# Side-chain changes in a nanobody against ThiS

The target is the bacterial sulfur carrier protein ThiS.

Target sequence: MVVQAMKVTINGKEQEVSGIKSVRDLLDHLGLDCSKVAVEVNSCVIKRDEYDQTAISHGDVVEIVRFVGGG

Starting nanobody, numbered sequentially along the chain: QVQLQESGGGLVQAGGSLRLSCAASGQTDSIIFMGWFRQAPGKEREFVALILLIDDGTYYADSVQGRFTISRDNAETTVYLQMNSLKPEDTAVYYCAAARRVGSDILSMFQYWGQGTQVTVSS

Modelled complex:
Amino acid sequence: MVVQAMKVTINGKEQEVSGIKSVRDLLDHLGLDCSKVAVEVNSCVIKRDEYDQTAISHGDVVEIVRFVGGG
Amino acid sequence: QVQLQESGGGLVQAGGSLRLSCAASGQTDSIIFMGWFRQAPGKEREFVALILLIDDGTYYADSVQGRFTISRDNAETTVYLQMNSLKPEDTAVYYCAAARRVGSDILSMFQYWGQGTQVTVSS
């Protein structure tokens, strides 16, 4: 299997990632707790129970906010 | 254009409870978040609680987890903050806020703000 690097814009920064298929995969890659974030993909807010089945594709624009009192 | 109106603030003894309300009016169809921030004198405005309107998912600051509950009216764009076991350090102006999209910074994400309601916890 050949895995190509894909480019995803995350919070305004273009990044190359590999091995990421879903929003859940992206959050795990970033070390983020799904219960403490909200995510938009291409200007669409994603329900938390849909993170596993929401694809991340080349060229996607992702916005992630963390809801924590201490960073 | 969205207008937010808070109510329910006041003076309460430590250990007591208050319930804040925030009614949104205007072009509310595209709001995805509503919630509460607070600002004590000499401190920066801080996140308190939020509700994501598409799935009713809730988010709390660590300092209020287990004591405060955010909820909403299913039929109206109105959110509530039930504040229990209040402490003097909860004293602040509480602001209702609304956002149309997710942003990378929690404060800049919110475009609409109420005028604030004072909560004072004595003792």

All structures and binding outcomes here are computed predictions, and none has been measured in an assay.

## S104E

According to the prediction, the S104E variant binds ThiS about as well as the starting design, which remains the current lead. Ser104, in the nanobody's CDR3, rests against the target's Asn11, and glutamate does the same. The added charge finds no new partner.

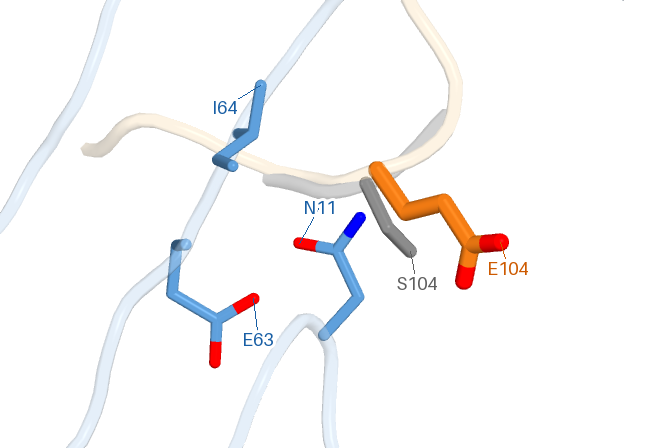
S104E beside the target's Asn11, Glu63 and Ile64, with the old side chain gray, the new one orange and target residues blue. Throughout, dashed lines are the polar contacts of just the one model drawn; the text counts only contacts that most of the models share.

## D55T

For this binder, D55T is predicted to hinder binding severely. Asp55 in CDR2 lies against the target's Lys47 and hydrogen-bonds to the backbone of Arg48. With threonine, the complex cannot be placed with confidence. A carboxylate probably suits this positively charged patch better than a neutral, branched side chain.

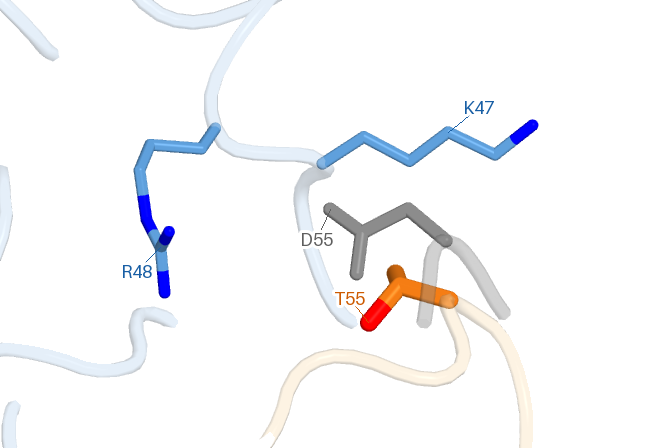
D55T with the target's Lys47 and Arg48.

## F33D

The computed effect of F33D is strongly unfavorable. Phe33 in CDR1 covers the target's Ala38 and Phe67, whereas the aspartate variant has no reliable binding arrangement. The likely cost is twofold: an aromatic surface disappears, and a charge sits against nonpolar partners that cannot replace the water around it.

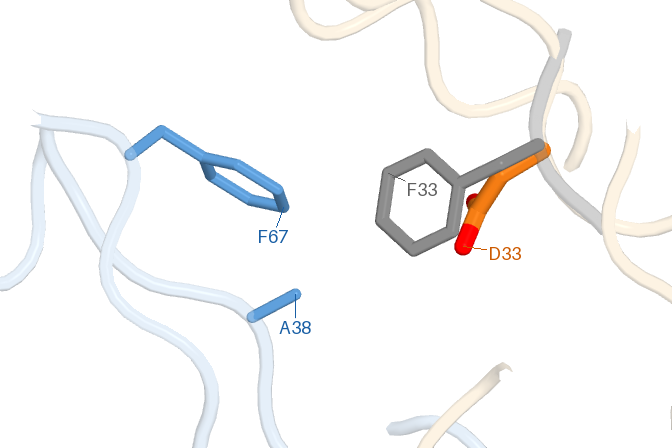
The F33D variant laid onto the earlier design's pose, with the target's Ala38 and Phe67.

## S104A

The S104A variant is predicted to bind better than the current lead and takes its place. Alanine keeps the contact with the target's Asn11, while the nanobody's Arg101 gains a salt bridge to the target's Glu40 and a hydrogen bond to Ser43. Since glutamate made no difference here, a small nonpolar residue may help indirectly, by letting CDR3 settle differently.

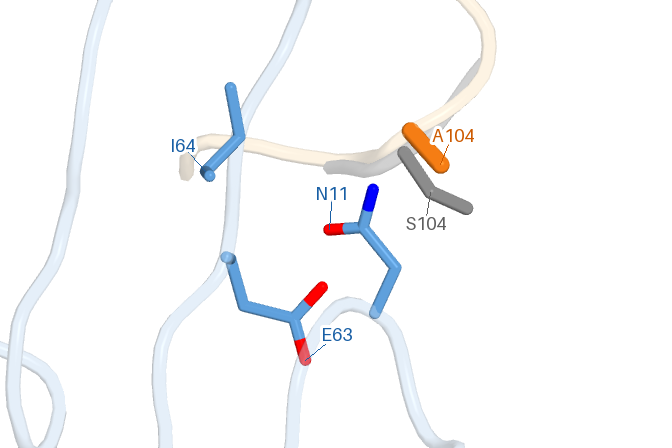
S104A with the target's Asn11, Glu63 and Ile64.

## L52Y

L52Y sharply hinders modelled binding. Leu52 in CDR2 makes a hydrophobic contact with the target's Val45, and with tyrosine no dependable complex emerges. The larger, rigid ring may not fit the space that leucine fills.

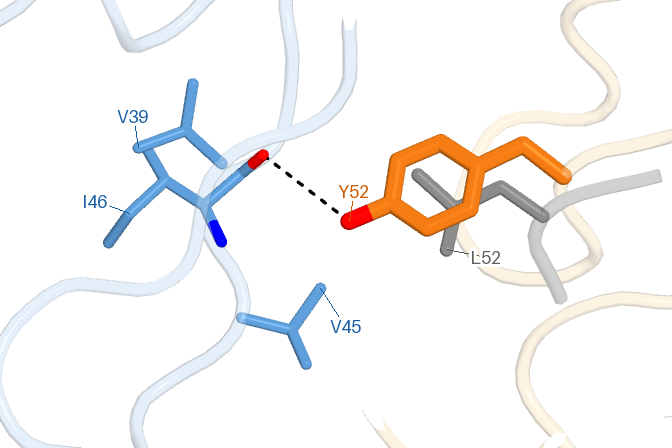
L52Y with the target's Val39, Val45 and Ile46.

## T58S

The predicted effect of T58S is unfavorable. Threonine and serine at this CDR2 position both only graze the target's Arg48, so the contacts do not explain the loss. Threonine's extra methyl group may help the nanobody hold its local shape.

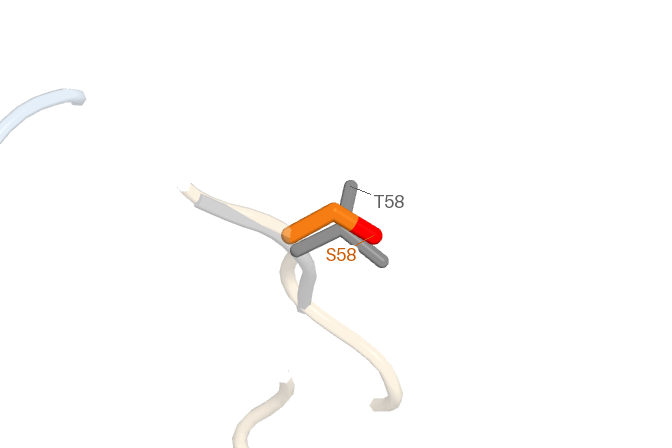
T58S, with no target residue close enough to be drawn.

## Y59P

According to the prediction, Y59P binds less well than the current lead. Tyr59 in CDR2 touches the target's Val37, Arg48 and Phe67 and hydrogen-bonds to the Val37 backbone, but proline reaches only Phe67. The nanobody's Phe33 also loses Phe67, and its Leu52 trades Val45 for Arg48. Removing the aromatic ring seems to unsettle the neighboring packing.

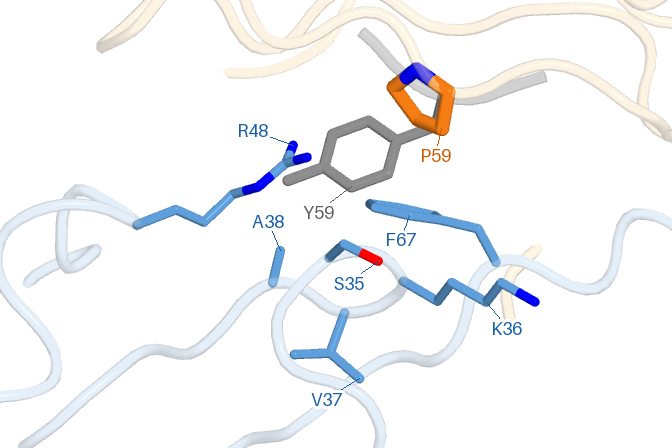
Y59P with target residues including Val37, Arg48 and Phe67.

## Y59W

For this binder, Y59W is expected to weaken binding. Tryptophan keeps tyrosine's contacts, including the hydrogen bond, and adds the target's Lys36 and Ala38. Elsewhere, however, the nanobody's Phe33 leaves Phe67, Asp55 loses its bond to the Arg48 backbone, and Arg101 loses its salt bridge to Glu40. The bulkier ring apparently gains contact at its neighbors' expense.

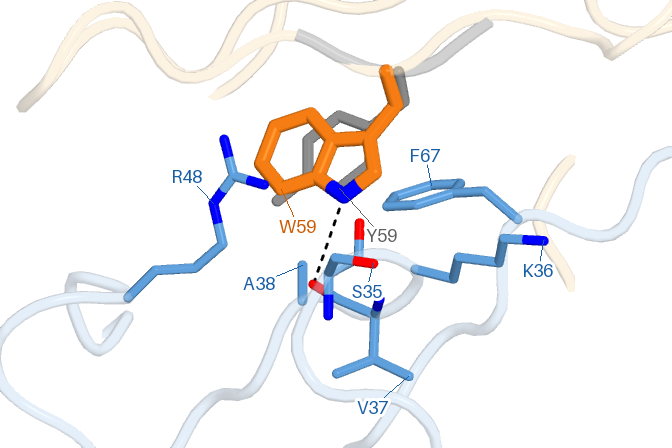
Y59W with target residues including Lys36, Val37, Ala38 and Phe67.

## D55I

The computed effect of D55I is a large loss of binding. Isoleucine offers neither a charge to complement the target's Lys47 nor a side-chain hydrogen bond for the Arg48 backbone, and the complex is again uncertain. Like threonine, it is neutral and branches next to the backbone, so either feature could be responsible.

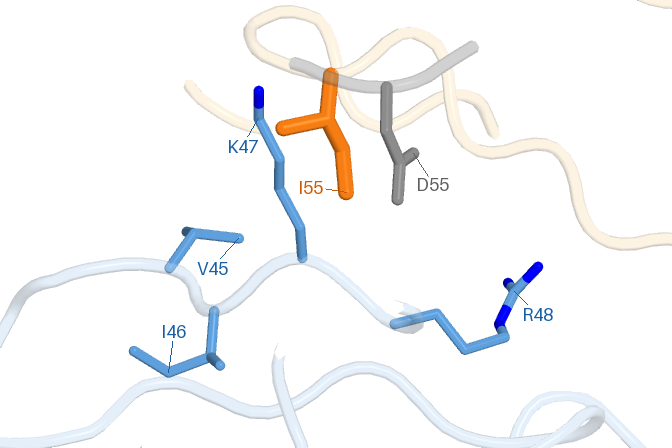
D55I with the target's Val45, Ile46, Lys47 and Arg48.

## L52I

The L52I variant is predicted to bind far worse than the current lead. Isoleucine gives up leucine's contact with the target's Val45 and merely brushes Ala38, while the nanobody's Phe33 loses Phe67. Together with the tyrosine result, this suggests that the site needs leucine's particular shape, since even an equally large hydrophobic isomer cannot stand in.

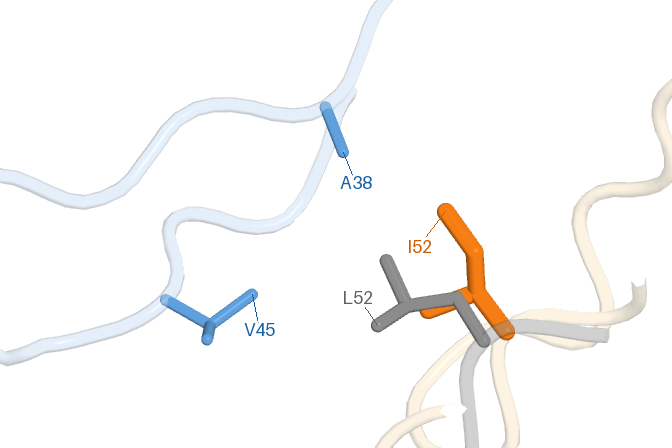
L52I with the target's Ala38 and Val45.

## G103R

G103R helps predicted binding and joins S104A in the current lead. Both glycine and arginine at this CDR3 position make only glancing contact with the target's Glu63, Ile64 and Val65, so the contacts leave the gain unexplained. A positive charge near the target's Glu40 and Glu63 could help, as could a less flexible loop, but no new salt bridge appears.

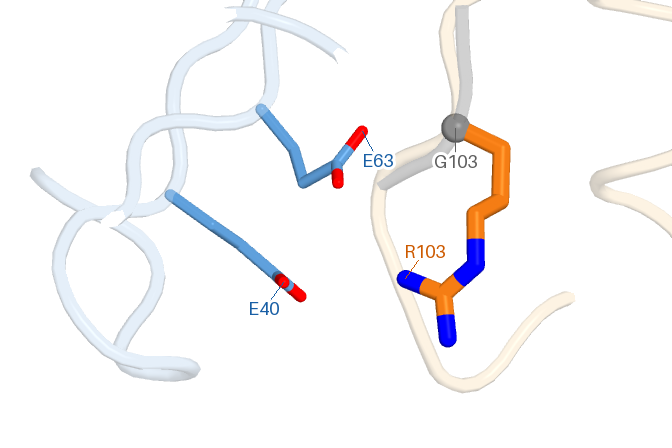
G103R with the target's Glu40 and Glu63.

## I106L

The modelled effect of I106L is neutral, and the change is not kept. Leucine covers the target's Val65 and Phe67 just as Ile106 in CDR3 does. The nanobody's Tyr59 loses the contact it now has with the target's Lys36, at no evident cost. This spot seems less particular about branching than position 52.

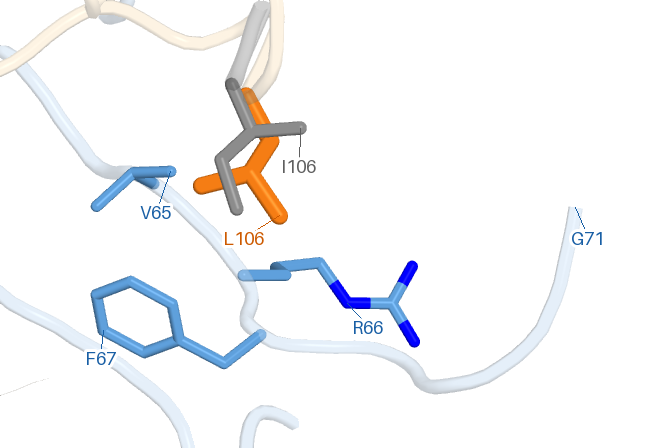
I106L with the target's Val65, Arg66, Phe67 and Gly71.

## Y59L

According to the prediction, Y59L binds much more weakly than the current lead. Leucine still meets the target's Lys36, Arg48 and Phe67, but loses both the packing and the hydrogen bond at Val37. The nanobody's Phe33 leaves Phe67, and its Asp62 picks up the target's Gly70. A branched aliphatic chain appears to be a poor substitute for the flat ring.

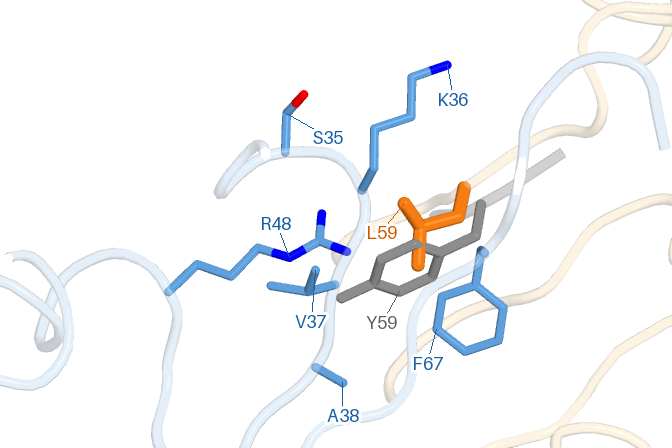
Y59L with target residues including Lys36, Val37, Arg48 and Phe67.

## Q111P

For this binder, Q111P is predicted to be binding-neutral, so the current lead stands. Neither glutamine nor proline at this CDR3 position holds a lasting contact with ThiS, which may explain the tolerance. The nanobody's Arg101 comes to rest on the target's Ser43 without clear benefit.

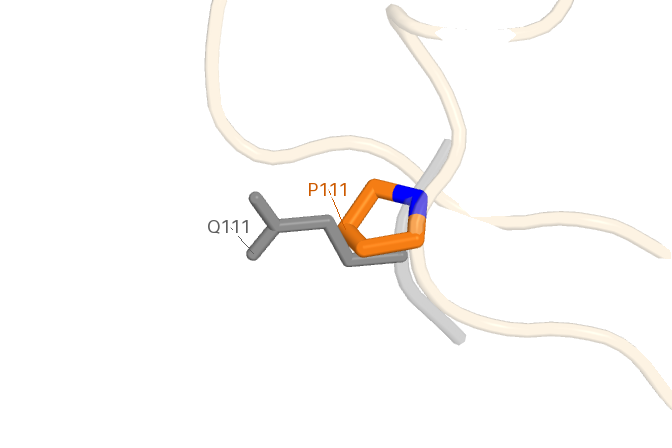
Q111P, with no target residue close enough to be drawn.

## T58I

The computed effect of T58I is neutral, and threonine stays. Isoleucine, like threonine, only skims the target's Arg48. Both branch at the beta carbon, whereas the less favorable serine does not. That pattern suggests branching matters more here than the hydroxyl group, perhaps by supporting the local backbone.

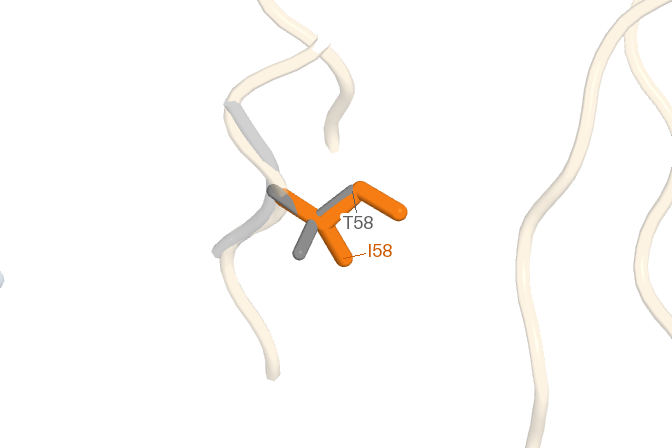
T58I, with no target residue close enough to be drawn.

## Y59F

The Y59F variant is predicted to bind about as well as the current lead and is not adopted. Phenylalanine keeps the target's Arg48 and Phe67 but loses Lys36 and Val37, including the backbone hydrogen bond. Meanwhile, the nanobody's Asp55 gains a salt bridge to Arg48. Tyrosine's hydroxyl thus looks dispensable, although the new salt bridge may be masking its loss.

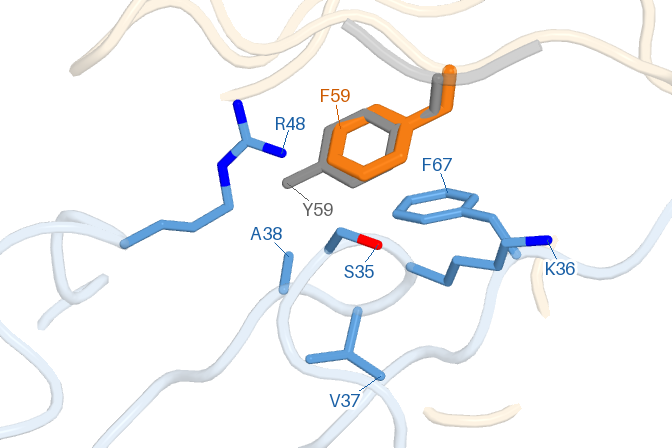
Y59F with target residues including Lys36, Val37, Arg48 and Phe67.

## Y59H

Y59H hinders modelled binding. Histidine retains the target's Lys36 and Phe67 but loses Arg48 and both the packing and the hydrogen bond at Val37. The nanobody's framework Phe47 also parts from Phe67. Across the residues tried at position 59, a benzene-type ring seems to fit best: histidine is smaller and more polar, tryptophan is bulkier, and leucine and proline are not aromatic.

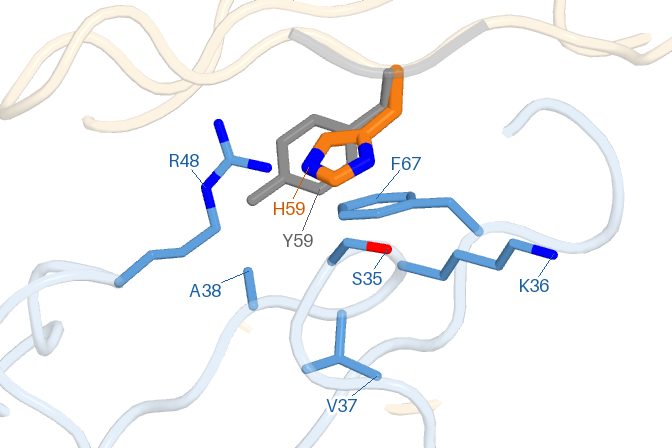
Y59H with target residues including Lys36, Val37, Arg48 and Phe67.

## R101G

The predicted effect of R101G is strongly unfavorable. In the current lead, Arg101 in CDR3 only brushes the target's Glu40, as does glycine, but more distant contacts change. The nanobody's Phe33 loses Phe67, and Asp55 and Tyr59 lose their hydrogen bonds to the target backbone, although the Thr58 backbone gains one to Arg48. Glycine may loosen CDR3 and shift the whole binder, and losing a positive charge near Glu40 could add to the cost.

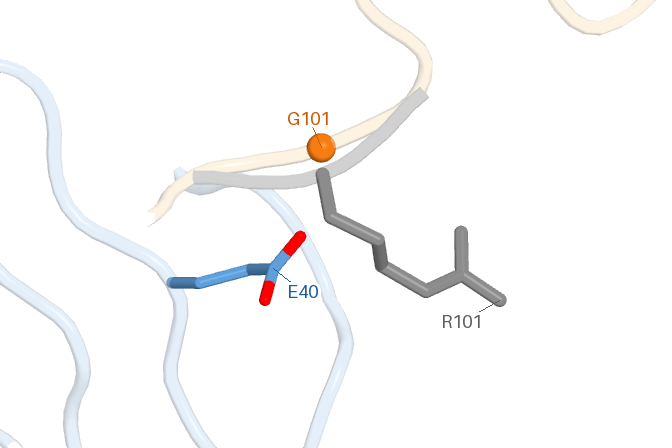
R101G with the target's Glu40.

## V102L

According to the prediction, V102L binds worse than the current lead. Val102 in CDR3 nestles among the target's Ala38, Glu40, Glu63, Ile64 and Val65, and its backbone hydrogen-bonds to Glu40. Leucine keeps that bond and adds Val39, but loses Glu63 and Ile64. The compact valine probably matches this strand surface more closely.

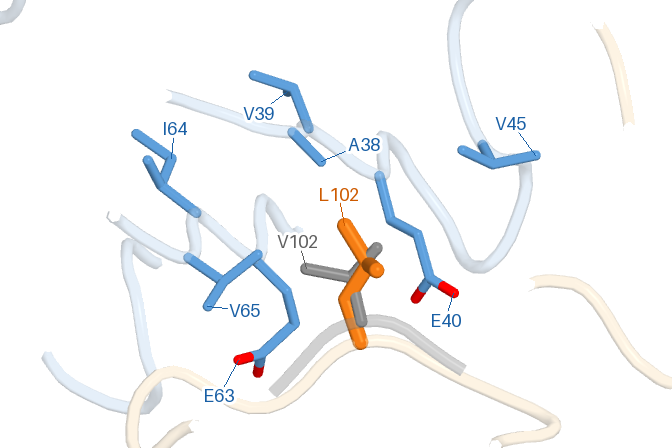
V102L with target residues including Val39, Glu40, Glu63 and Ile64.

## The resulting design and what ThiS wants

The best design carries G103R and S104A. It is predicted to bind far better than the starting nanobody, with moderate confidence in the modelled interface.

Final sequence: QVQLQESGGGLVQAGGSLRLSCAASGQTDSIIFMGWFRQAPGKEREFVALILLIDDGTYYADSVQGRFTISRDNAETTVYLQMNSLKPEDTAVYYCAAARRVRADILSMFQYWGQGTQVTVSS

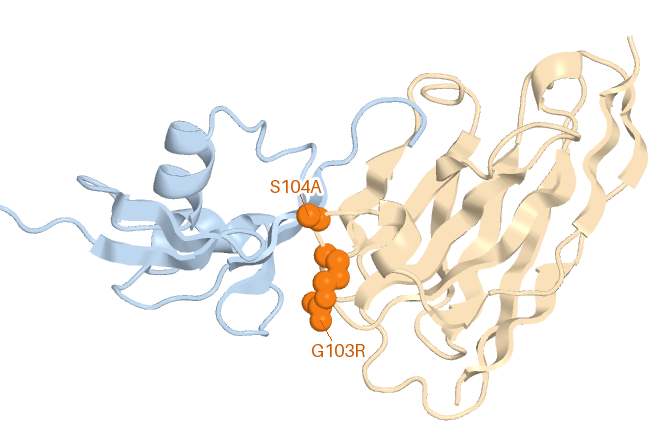
The final complex, with the target pale blue, the binder pale orange and the side chains that differ from the start as orange spheres.

The predictions favor hydrophobic cover over the target's Ala38, Val45, Val65 and Phe67. The nanobody's Phe33, Phe47, Leu50, Tyr59 and Ile106 surround Phe67, while Ile32, Leu52 and Ile54 meet Val45, and Val102 and Met109 join Ile106 on Val65. Among the binder positions tested, the preferences are phenylalanine at 33, leucine at 52, tyrosine or phenylalanine at 59, valine at 102, and isoleucine or leucine at 106.

Around that core, they favor aspartate at binder position 55, facing the target's Lys47 and Arg48, and a beta-branched residue at 58. In CDR3, they favor arginine at 101 and 103, near the target's glutamates, and alanine at 104, against Asn11.

The changes to avoid, by these predictions, are a charge in place of Phe33, a neutral branched residue in place of Asp55, glycine at 101, and larger or differently shaped side chains at the closely fitted positions 52, 59 and 102.